# Side-chain swaps in a nanobody designed against ribonuclease VapC

The target is ribonuclease VapC from Alphaproteobacteria, possibly a single domain of it.

Target sequence: MILLDTDAVSNESKRVPDPNAAAWLASQVDGTLFLSVVTIDEIEYGIAKISKSGKEVAAQKLCAWRDGLVHRFSSRILPVTIEVSKRCGRLRAELGHGGYDILIAATAIEHGLVVATRNMKHFGPTGVSLVNPWT

Starting nanobody, numbered sequentially along the chain: QVQLQESGGGLVQAGGSLRLSCTYSGQIYENSAMGWFRQAPGKERETVATIMKKKKGTQYADAVKGRFTISRDNAKDTVYLEMNSLKPEDTAVYYCASNPPGRTTAGTFNWGQGTQVTVSS

The two are predicted to dock like this:
């Protein structure tokens, strides 16, 4: 069971998706993929920035994609719980820095998931199990 | 390496019940999410149910909701699938799987060998 980071799931929304990551995602058994609610935050931020730059047609296409993503994953979009927050706080203290990657790692560790990411250096020090779909 | 062994499959009439068991040996299991999967002849393998570590959450395929229950007993190193109100459409080879434990750069599931479930009308 695999928690996709934002780059892994957003690859399908790009004008030119990476073919290795796309093939990897297509080969997964559908019910085994999970998202963090943090990824929804990052996607919405990206859409809002595109809209504020005046690119409304592009923003509308991404909204449609985001709505489909939320429908597809449904209850497989994991919240940031108290237990995830506690783990995230400990990891940030140990690593001396923080970010959404640490929340994603904490979510995966609390649930026993593997993180799919190309950002191996960011996730490695957290001790979370990793896979890189781009390789 | 985690080894997984499914058991409890067999032939049952429609409306009947079975309980599948998946036992493992080797590495610490309770720190990994687990799942039950099935593959009918000529179809792709599909997710039936998943369970997170520490029993913190279950997911079910729509086709089995309300009929199947996934559970885990970490003291016995076992994951169960209780199957009730079985239908001919539930006929498949059932597999359990886990993620590899610890830090790894290869994201492959640890699969069992499978157990056949056959539901006759």
């Amino acid at each position: 069971m695999i928690l996709l980071d934002t780059d892994a799931v957003s690859n399908e929304s790009k004008r030119v998706p990476d073919p290795n990551a796309a093939a990897w995602l297509a080969s997964q058994v559908d019910g085994t993929l999970f998202l963090s609610v943090v990824t929804i935050d990052e996607i919405e931020y990206g859409i809002a920035k595109i809209s504020k730059s005046g690119k409304e047609v592009a923003a509308q296409k991404l909204c449609a994609w985001r709505d489909g993503l939320v429908h597809r994953f449904s209850s497989r979009i994991l919240p940031v719980t108290i237990e995830v927050s506690k783990r995230c706080g400990r990891l940030r203290a140990e690593l001396g820095h923080g970010g959404y990657d640490i929340l994603i790692a904490a979510t995966a560790i609390e649930h026993g998931l593997v993180v799919a990411t190309r950002n191996m250096k960011h996730f490695g020090p957290t001790g979370v199990s990793l896979v890189n779909p781009w390789t | 390496q985690v080894q997984l062994q499914e058991s409890g499959g067999g032939l049952v009439q429609a409306g009947g019940s079975l309980r599948l068991s998946c036992t493992y040996s080797g590495q610490i299991y309770e720190n990994s999410a687990m799942g039950w999967f099935r593959q009918a002849p000529g179809k792709e393998r599909e997710t039936v149910a998943t369970i997170m570590k520490k029993k913190k959450g279950t997911q079910y395929a729509d086709a089995v909701k309300g009929r199947f229950t996934i559970s885990r007993d970490n003291a016995k190193d076992t994951v169960y699938l209780e199957m009730n109100s079985l239908k001919p459409e539930d006929t498949a080879v059932y597999y359990c799987a886990s993620n590899p434990p610890g830090r790894t750069t290869a994201g492959t599931f640890n699969w069992g060998q499978g157990t056949q479930v056959t539901v006759s009308s």

All structures and outcomes described here are computed, and none has been confirmed by experiment.

## Trial 1. Ser32Lys, Gly102Glu and Thr105Asp

With Ser32Lys in CDR1 and Gly102Glu and Thr105Asp in CDR3, predicted binding is reduced. In the parent sequence, Ser32 grazes target Gly112, the Gly102 backbone hydrogen-bonds to target Ser129, and Thr105 rests against target Met120. The variant cannot be placed reliably on the target. New charges may be unwelcome beside these uncharged residues, but no single swap can be blamed.

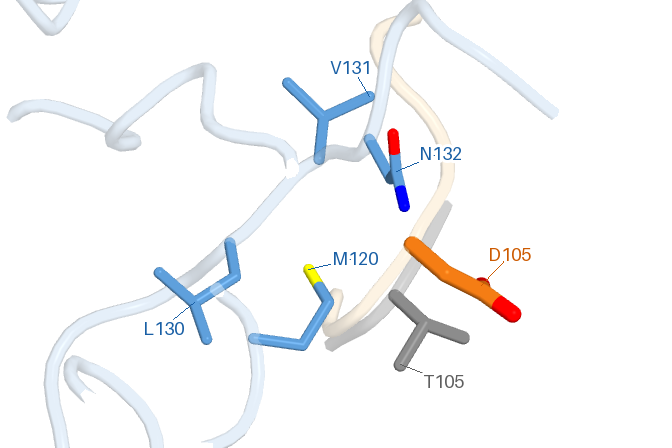
Thr105Asp beside target Met120, Leu130, Val131 and Asn132, with the old side chain in gray, the new one in orange and target residues in blue. These views use one predicted model apiece and draw its polar contacts as dashes; the text counts only contacts that most of the models share.

## Trial 2. Met52Tyr

Met52Tyr, in CDR2, makes a much poorer predicted binder. The methionine lies against a largely nonpolar patch formed by target Phe34, His111 and Leu113, whereas the tyrosine variant has no dependable binding geometry. One possibility is that the patch cannot accommodate a polar hydroxyl at the tip of a rigid ring.

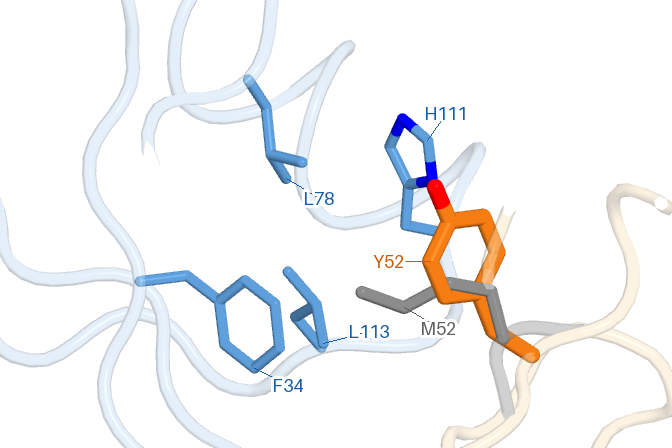
Met52Tyr, overlaid on the parent's pose, with target Phe34, Leu78, His111 and Leu113.

## Trial 3. Ala106Thr

The CDR3 swap Ala106Thr strengthens the modelled interaction. Alanine only brushes target Val131, and the larger threonine lightly reaches Trp24 as well. Elsewhere, binder Met52 gains contact with target Leu78, while binder Thr47 loses contact with target Gly31. These small changes do not clearly explain the gain. Thr106 enters the parent sequence.

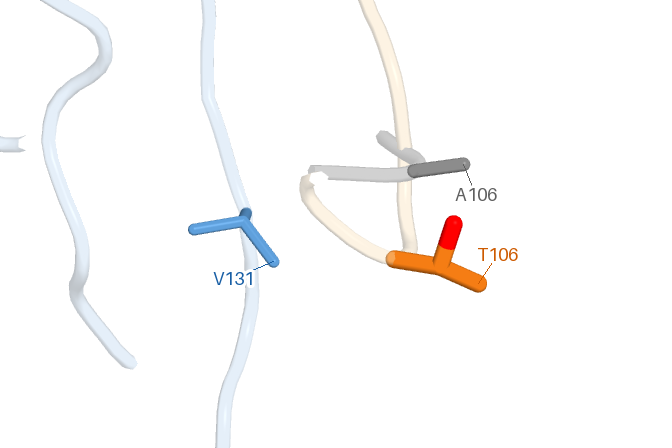
Ala106Thr next to target Val131.

## Trial 4. Asn31Asp, Ser32Leu and Gly35Ala

Three CDR1 swaps, Asn31Asp, Ser32Leu and Gly35Ala, leave predicted binding essentially unchanged. Positions 31 and 32 skim target Gly112 both before and after, while the new methyl of Ala35 settles against target Met1. Binder Lys56 gains a salt bridge with target Glu110 and Thr47 regains target Gly31, but binder Asn99 and Phe109 lose close contact with target Met1 and Ile2, respectively. Gains and losses may cancel, and the parent sequence is retained.

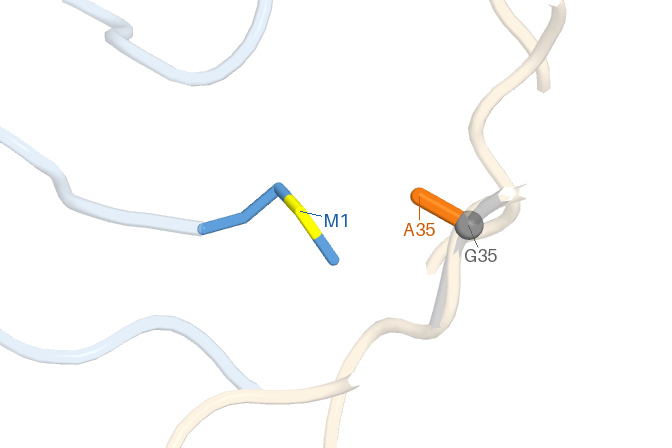
Gly35Ala next to target Met1.

## Trial 5. Asn31Arg, Gly35Pro and Thr105Asp

The predicted effect of combining Asn31Arg, Gly35Pro and Thr105Asp is strongly negative. The original residues make only glancing contacts with the target: Asn31 with Gly112, Gly35 with Met1, and Thr105 with Leu130, Val131, Asn132 and Thr135. No trustworthy complex emerges for the variant. Proline could distort the strand leaving CDR1, and Asp105 recurs from trial 1, but neither is tested alone.

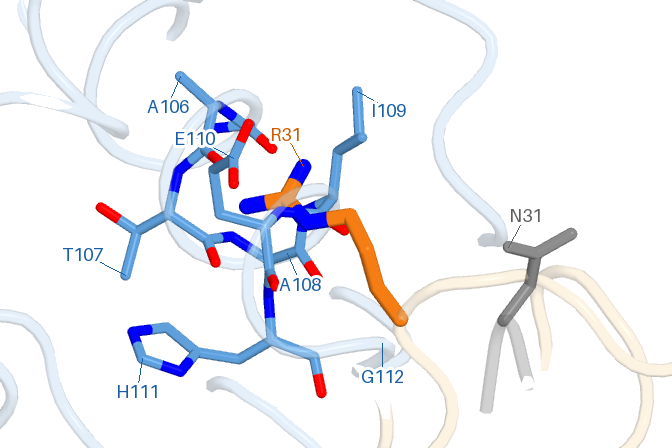
Asn31Arg, overlaid on the parent's pose, with the target stretch from Ala105 to Gly112.

## Trial 6. Ala33Ser

With Ala33Ser in CDR1, the modelled interaction gets weaker. Alanine sits against target Met1 and forms a backbone-to-backbone hydrogen bond with target Gly112. Serine keeps both contacts and adds hydrogen bonds to the backbones of the same residues. Extra bonds therefore do not guarantee a better prediction, perhaps because they fail to repay the cost of stripping water from a hydroxyl.

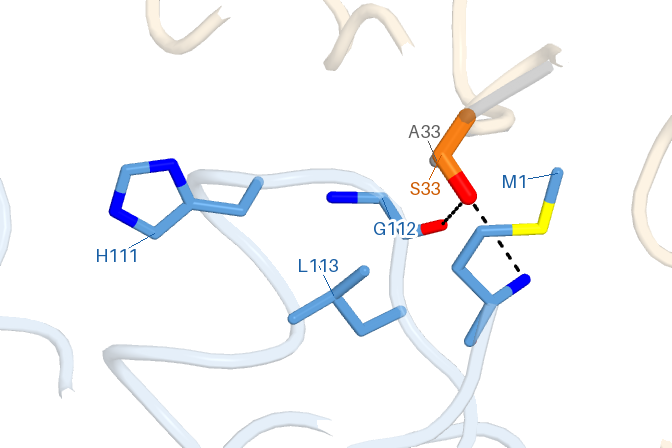
Ala33Ser among target Met1, His111, Gly112 and Leu113.

## Trial 7. Thr104Val

Thr104Val, in CDR3, yields a better predicted binder. Threonine makes only faint contact with target Leu130 and Val131, whereas valine nestles against target Met120. The swap replaces a hydroxyl with a methyl at nearly constant size, which plausibly suits the nonpolar methionine.

Its neighbors also engage more closely: binder Arg103 gains a hydrogen bond to the target Gly127 backbone, and both Arg103 and Thr105 form backbone hydrogen bonds with target Leu130. Val104 is carried forward.

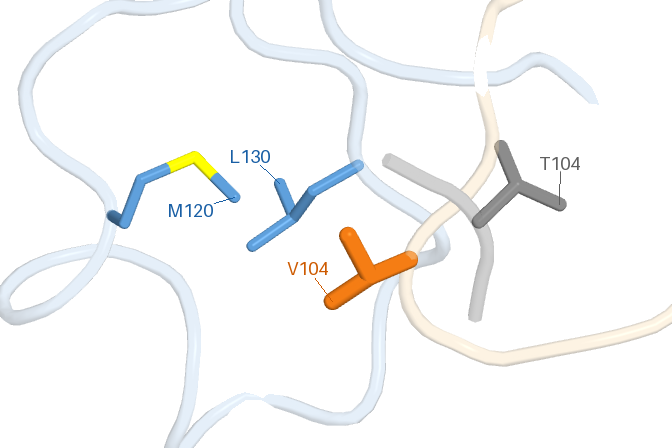
Thr104Val beside target Met120 and Leu130.

## Trial 8. Ile28Ser, Met52Phe and Lys56Arg

Predicted binding is improved by Ile28Ser in CDR1 together with Met52Phe and Lys56Arg in CDR2. Position 28 has no persistent target contact in either form. Phe52 keeps the methionine's contacts with target Phe34, His111 and Leu113 but not Leu78. Its acceptance suggests that the hydroxyl, more than the ring, is the difficulty in trial 2, although the surrounding sequences differ.

Lys56 has no lasting partner in the parent sequence, whereas Arg56 lies against target Glu83 and Glu110 and forms salt bridges with both. Its broad, positively charged guanidinium group is well suited to spanning two carboxylates. Meanwhile, binder Phe37 and Thr47 gain contact with target Met1 and Gly31, respectively, and binder Gln59 loses several contacts with target Phe34 and Ser75. The salt bridges are an attractive explanation, but no swap is isolated. All three join the parent sequence.

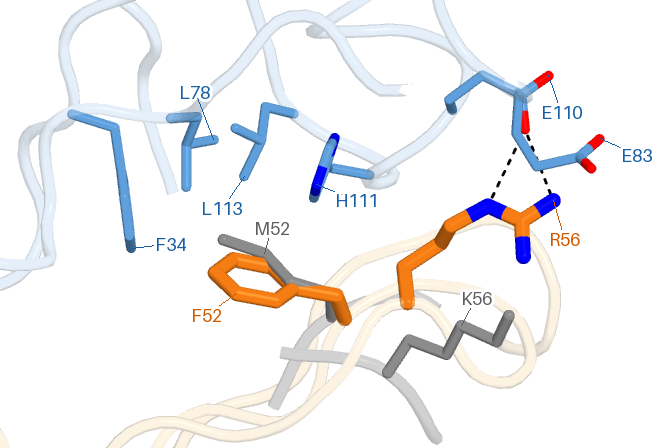
Met52Phe and Lys56Arg with target Phe34, Leu78, Glu83, Glu110, His111 and Leu113.

## Trial 9. Gly57Lys, Asn99Pro and Thr105Gly

Gly57Lys in CDR2, with Asn99Pro and Thr105Gly in CDR3, sharply reduces predicted binding. The nanobody shifts on the target. Asn99 hydrogen-bonds to the target Met1 backbone and contacts Val114, while proline lacks that bond and meets Met1 and Phe34 instead. Position 105 gives up target Val114 and Leu130 for light contact with Ile77 and Pro79, and Lys57, replacing an unengaged glycine, just reaches target Val29.

Binder Lys53 also loses its bond to target Ile109, and Arg56 its salt bridge with target Glu110. Losing the Asn99 anchor may trigger the shift, though the swaps cannot be separated here.

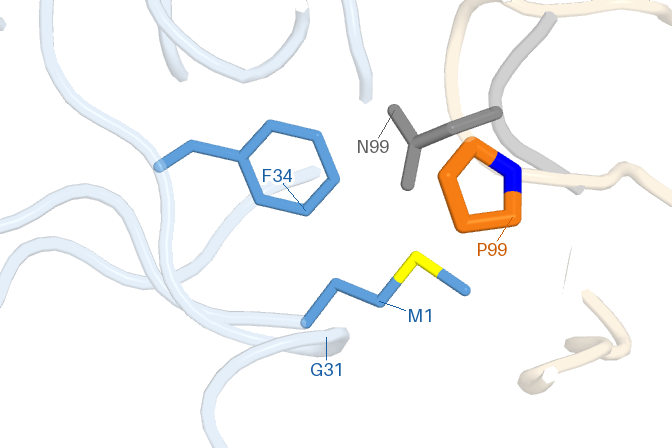
Asn99Pro with target Met1, Gly31 and Phe34, the parent overlaid on the variant's pose.

## Trial 10. Gly107Ala

The predicted effect of Gly107Ala in CDR3 is negative. Glycine lightly contacts target Ile2, Gln28 and Val131, but alanine holds no consistent contact. Binder Thr105 also loses target Val114, and Thr106 loses the backbone hydrogen bond that it now makes to target Trp24 in the parent sequence. The loop may need a backbone shape that is easiest for glycine to adopt.

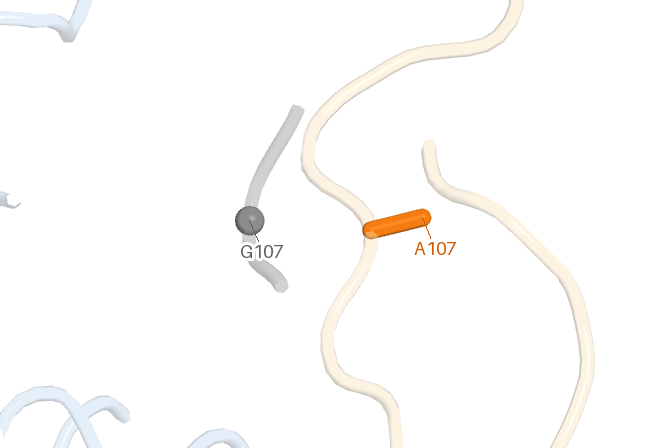
Gly107Ala, with the parent overlaid on the variant's pose and no target residue near enough to draw.

## Trial 11. Val104Thr, Thr105Gly and Gly107Ala

Val104Thr, Thr105Gly and Gly107Ala together give a poorer predicted binder. Position 104 trades target Met120 for a faint contact with Leu130, position 105 disengages, and Ala107 grazes only target Val131. Binder Arg103 loses its contacts with target Gly124 and Gly127, and Thr106 its bond to target Trp24. This loosening of CDR3 agrees with trials 7 and 10, which individually favor Val104 and Gly107.

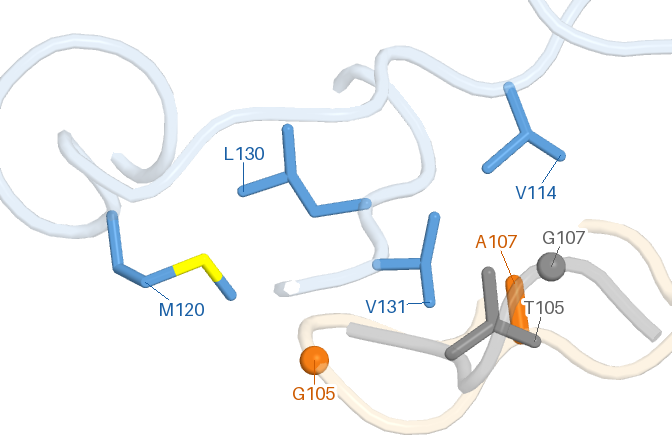
Thr105Gly and Gly107Ala with target Val114, Met120, Leu130 and Val131, the parent overlaid on the variant's pose.

## Trial 12. Thr105Gly

On its own, Thr105Gly leaves the modelled interaction about as strong as before. Contact with target Val114 disappears, but the backbone hydrogen bond with target Leu130 survives. The threonine side chain thus seems dispensable, which points to the accompanying swaps in trials 9 and 11. The parent sequence keeps Thr105.

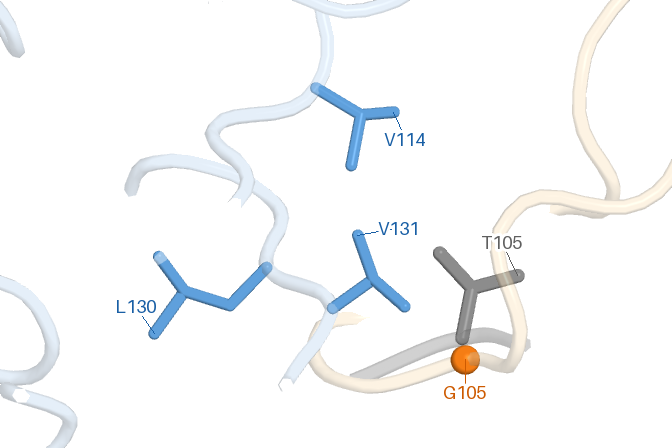
Thr105Gly beside target Val114, Leu130 and Val131.

## Trial 13. Gly35Thr, Arg56Phe and Thr106Trp

The modelled interaction gets much weaker with Gly35Thr, Arg56Phe and Thr106Trp. Phe56 spreads across target Thr81, Glu83, Val84, Glu110 and His111, but an uncharged ring cannot replace the arginine's salt bridges. Thr35 presses more closely on target Met1 than glycine does, while binder Phe37 loses that contact. Trp106 leans on target Trp24 without the former backbone hydrogen bond, and binder Arg103 lets go of target Gly124 and Gly127. Added bulk apparently does not compensate for the lost polar interactions, although each swap's share is unknown.

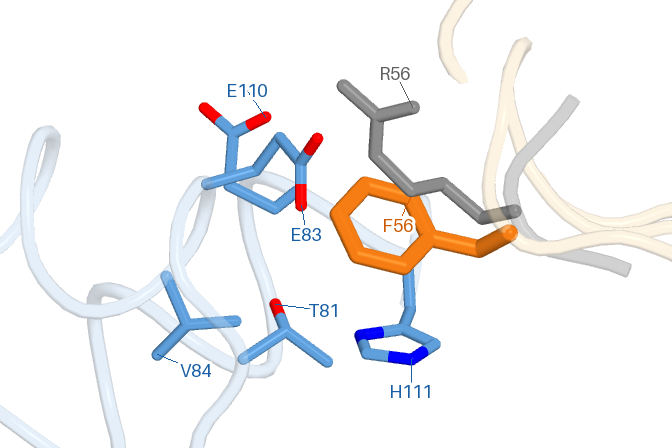
Arg56Phe with target Thr81, Glu83, Val84, Glu110 and His111.

## Trial 14. Ala33Pro, Lys53Arg and Thr105Gly

Combining Ala33Pro, Lys53Arg and Thr105Gly produces a far poorer predicted binder. Pro33 contacts target Met1 and Gly112, but the backbone hydrogen bond with Gly112 is gone, consistent with proline's lack of an amide hydrogen. Arg53, like the lysine, bonds to the target Ile109 backbone and sits near the similarly charged Arg87, but it loses the backbone bond with His111. Gly105 keeps its bond with target Leu130 and is neutral alone, so suspicion falls on position 33, position 53 or both.

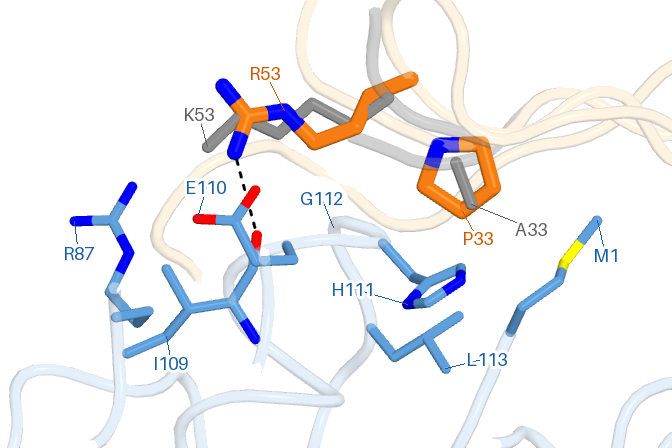
Lys53Arg and Ala33Pro with target Met1, Arg87 and Ile109 through Leu113.

## Trial 15. Ser32Tyr

Predicted binding is effectively unchanged by Ser32Tyr in CDR1. Serine skims target Gly112, and tyrosine adds only a light contact with target Ser129. As in trial 4, a larger side chain seems to find little to grip here. Ser32 is retained.

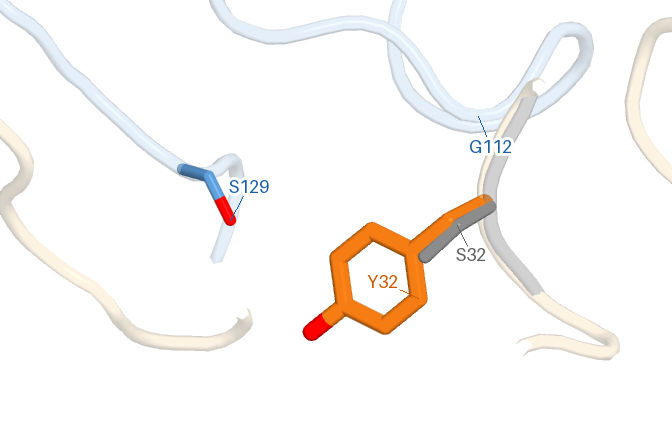
Ser32Tyr near target Gly112 and Ser129.

## The final design and what the target favors

The best design comes from trial 8 and carries Ile28Ser, Met52Phe, Lys56Arg, Thr104Val and Ala106Thr. It is a far better predicted binder than the starting nanobody, and its interface is modelled with confidence.

Final sequence: QVQLQESGGGLVQAGGSLRLSCTYSGQSYENSAMGWFRQAPGKERETVATIFKKKRGTQYADAVKGRFTISRDNAKDTVYLEMNSLKPEDTAVYYCASNPPGRVTTGTFNWGQGTQVTVSS

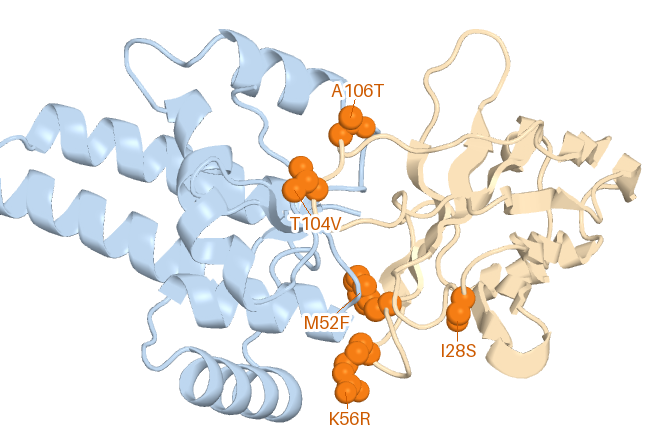
The final complex, with the target in pale blue, the binder in pale orange and side chains that differ from the start as orange spheres.

The predictions favor nonpolar side chains at two patches: valine at binder position 104 against target Met120, and phenylalanine or methionine at position 52 against target Phe34, His111 and Leu113. The target's helical Glu83 and Glu110 appear to suit arginine at position 56, though the evidence comes from combined swaps. Target Met1 is surrounded by binder Ala33, Phe37, Thr50 and Asn99, with small, nonpolar alanine preferred at position 33.

Hydrogen bonds to the target backbone hold much of the remaining modelled interface, linking binder Ala33 to Gly112, Lys53 to Ile109 and His111, Asn99 to Met1, and Arg103 and Thr105 to Leu130. The predictions favor preserving these bonds, along with Thr106 and the flexible Gly107, while position 32 tolerates varied uncharged side chains.

They argue against Tyr52, Ser33, Thr104 and Ala107. Prolines at positions 33, 35 and 99, aspartate at 105 and phenylalanine at 56 also warrant caution, although each appears only in combinations with reduced predicted binding.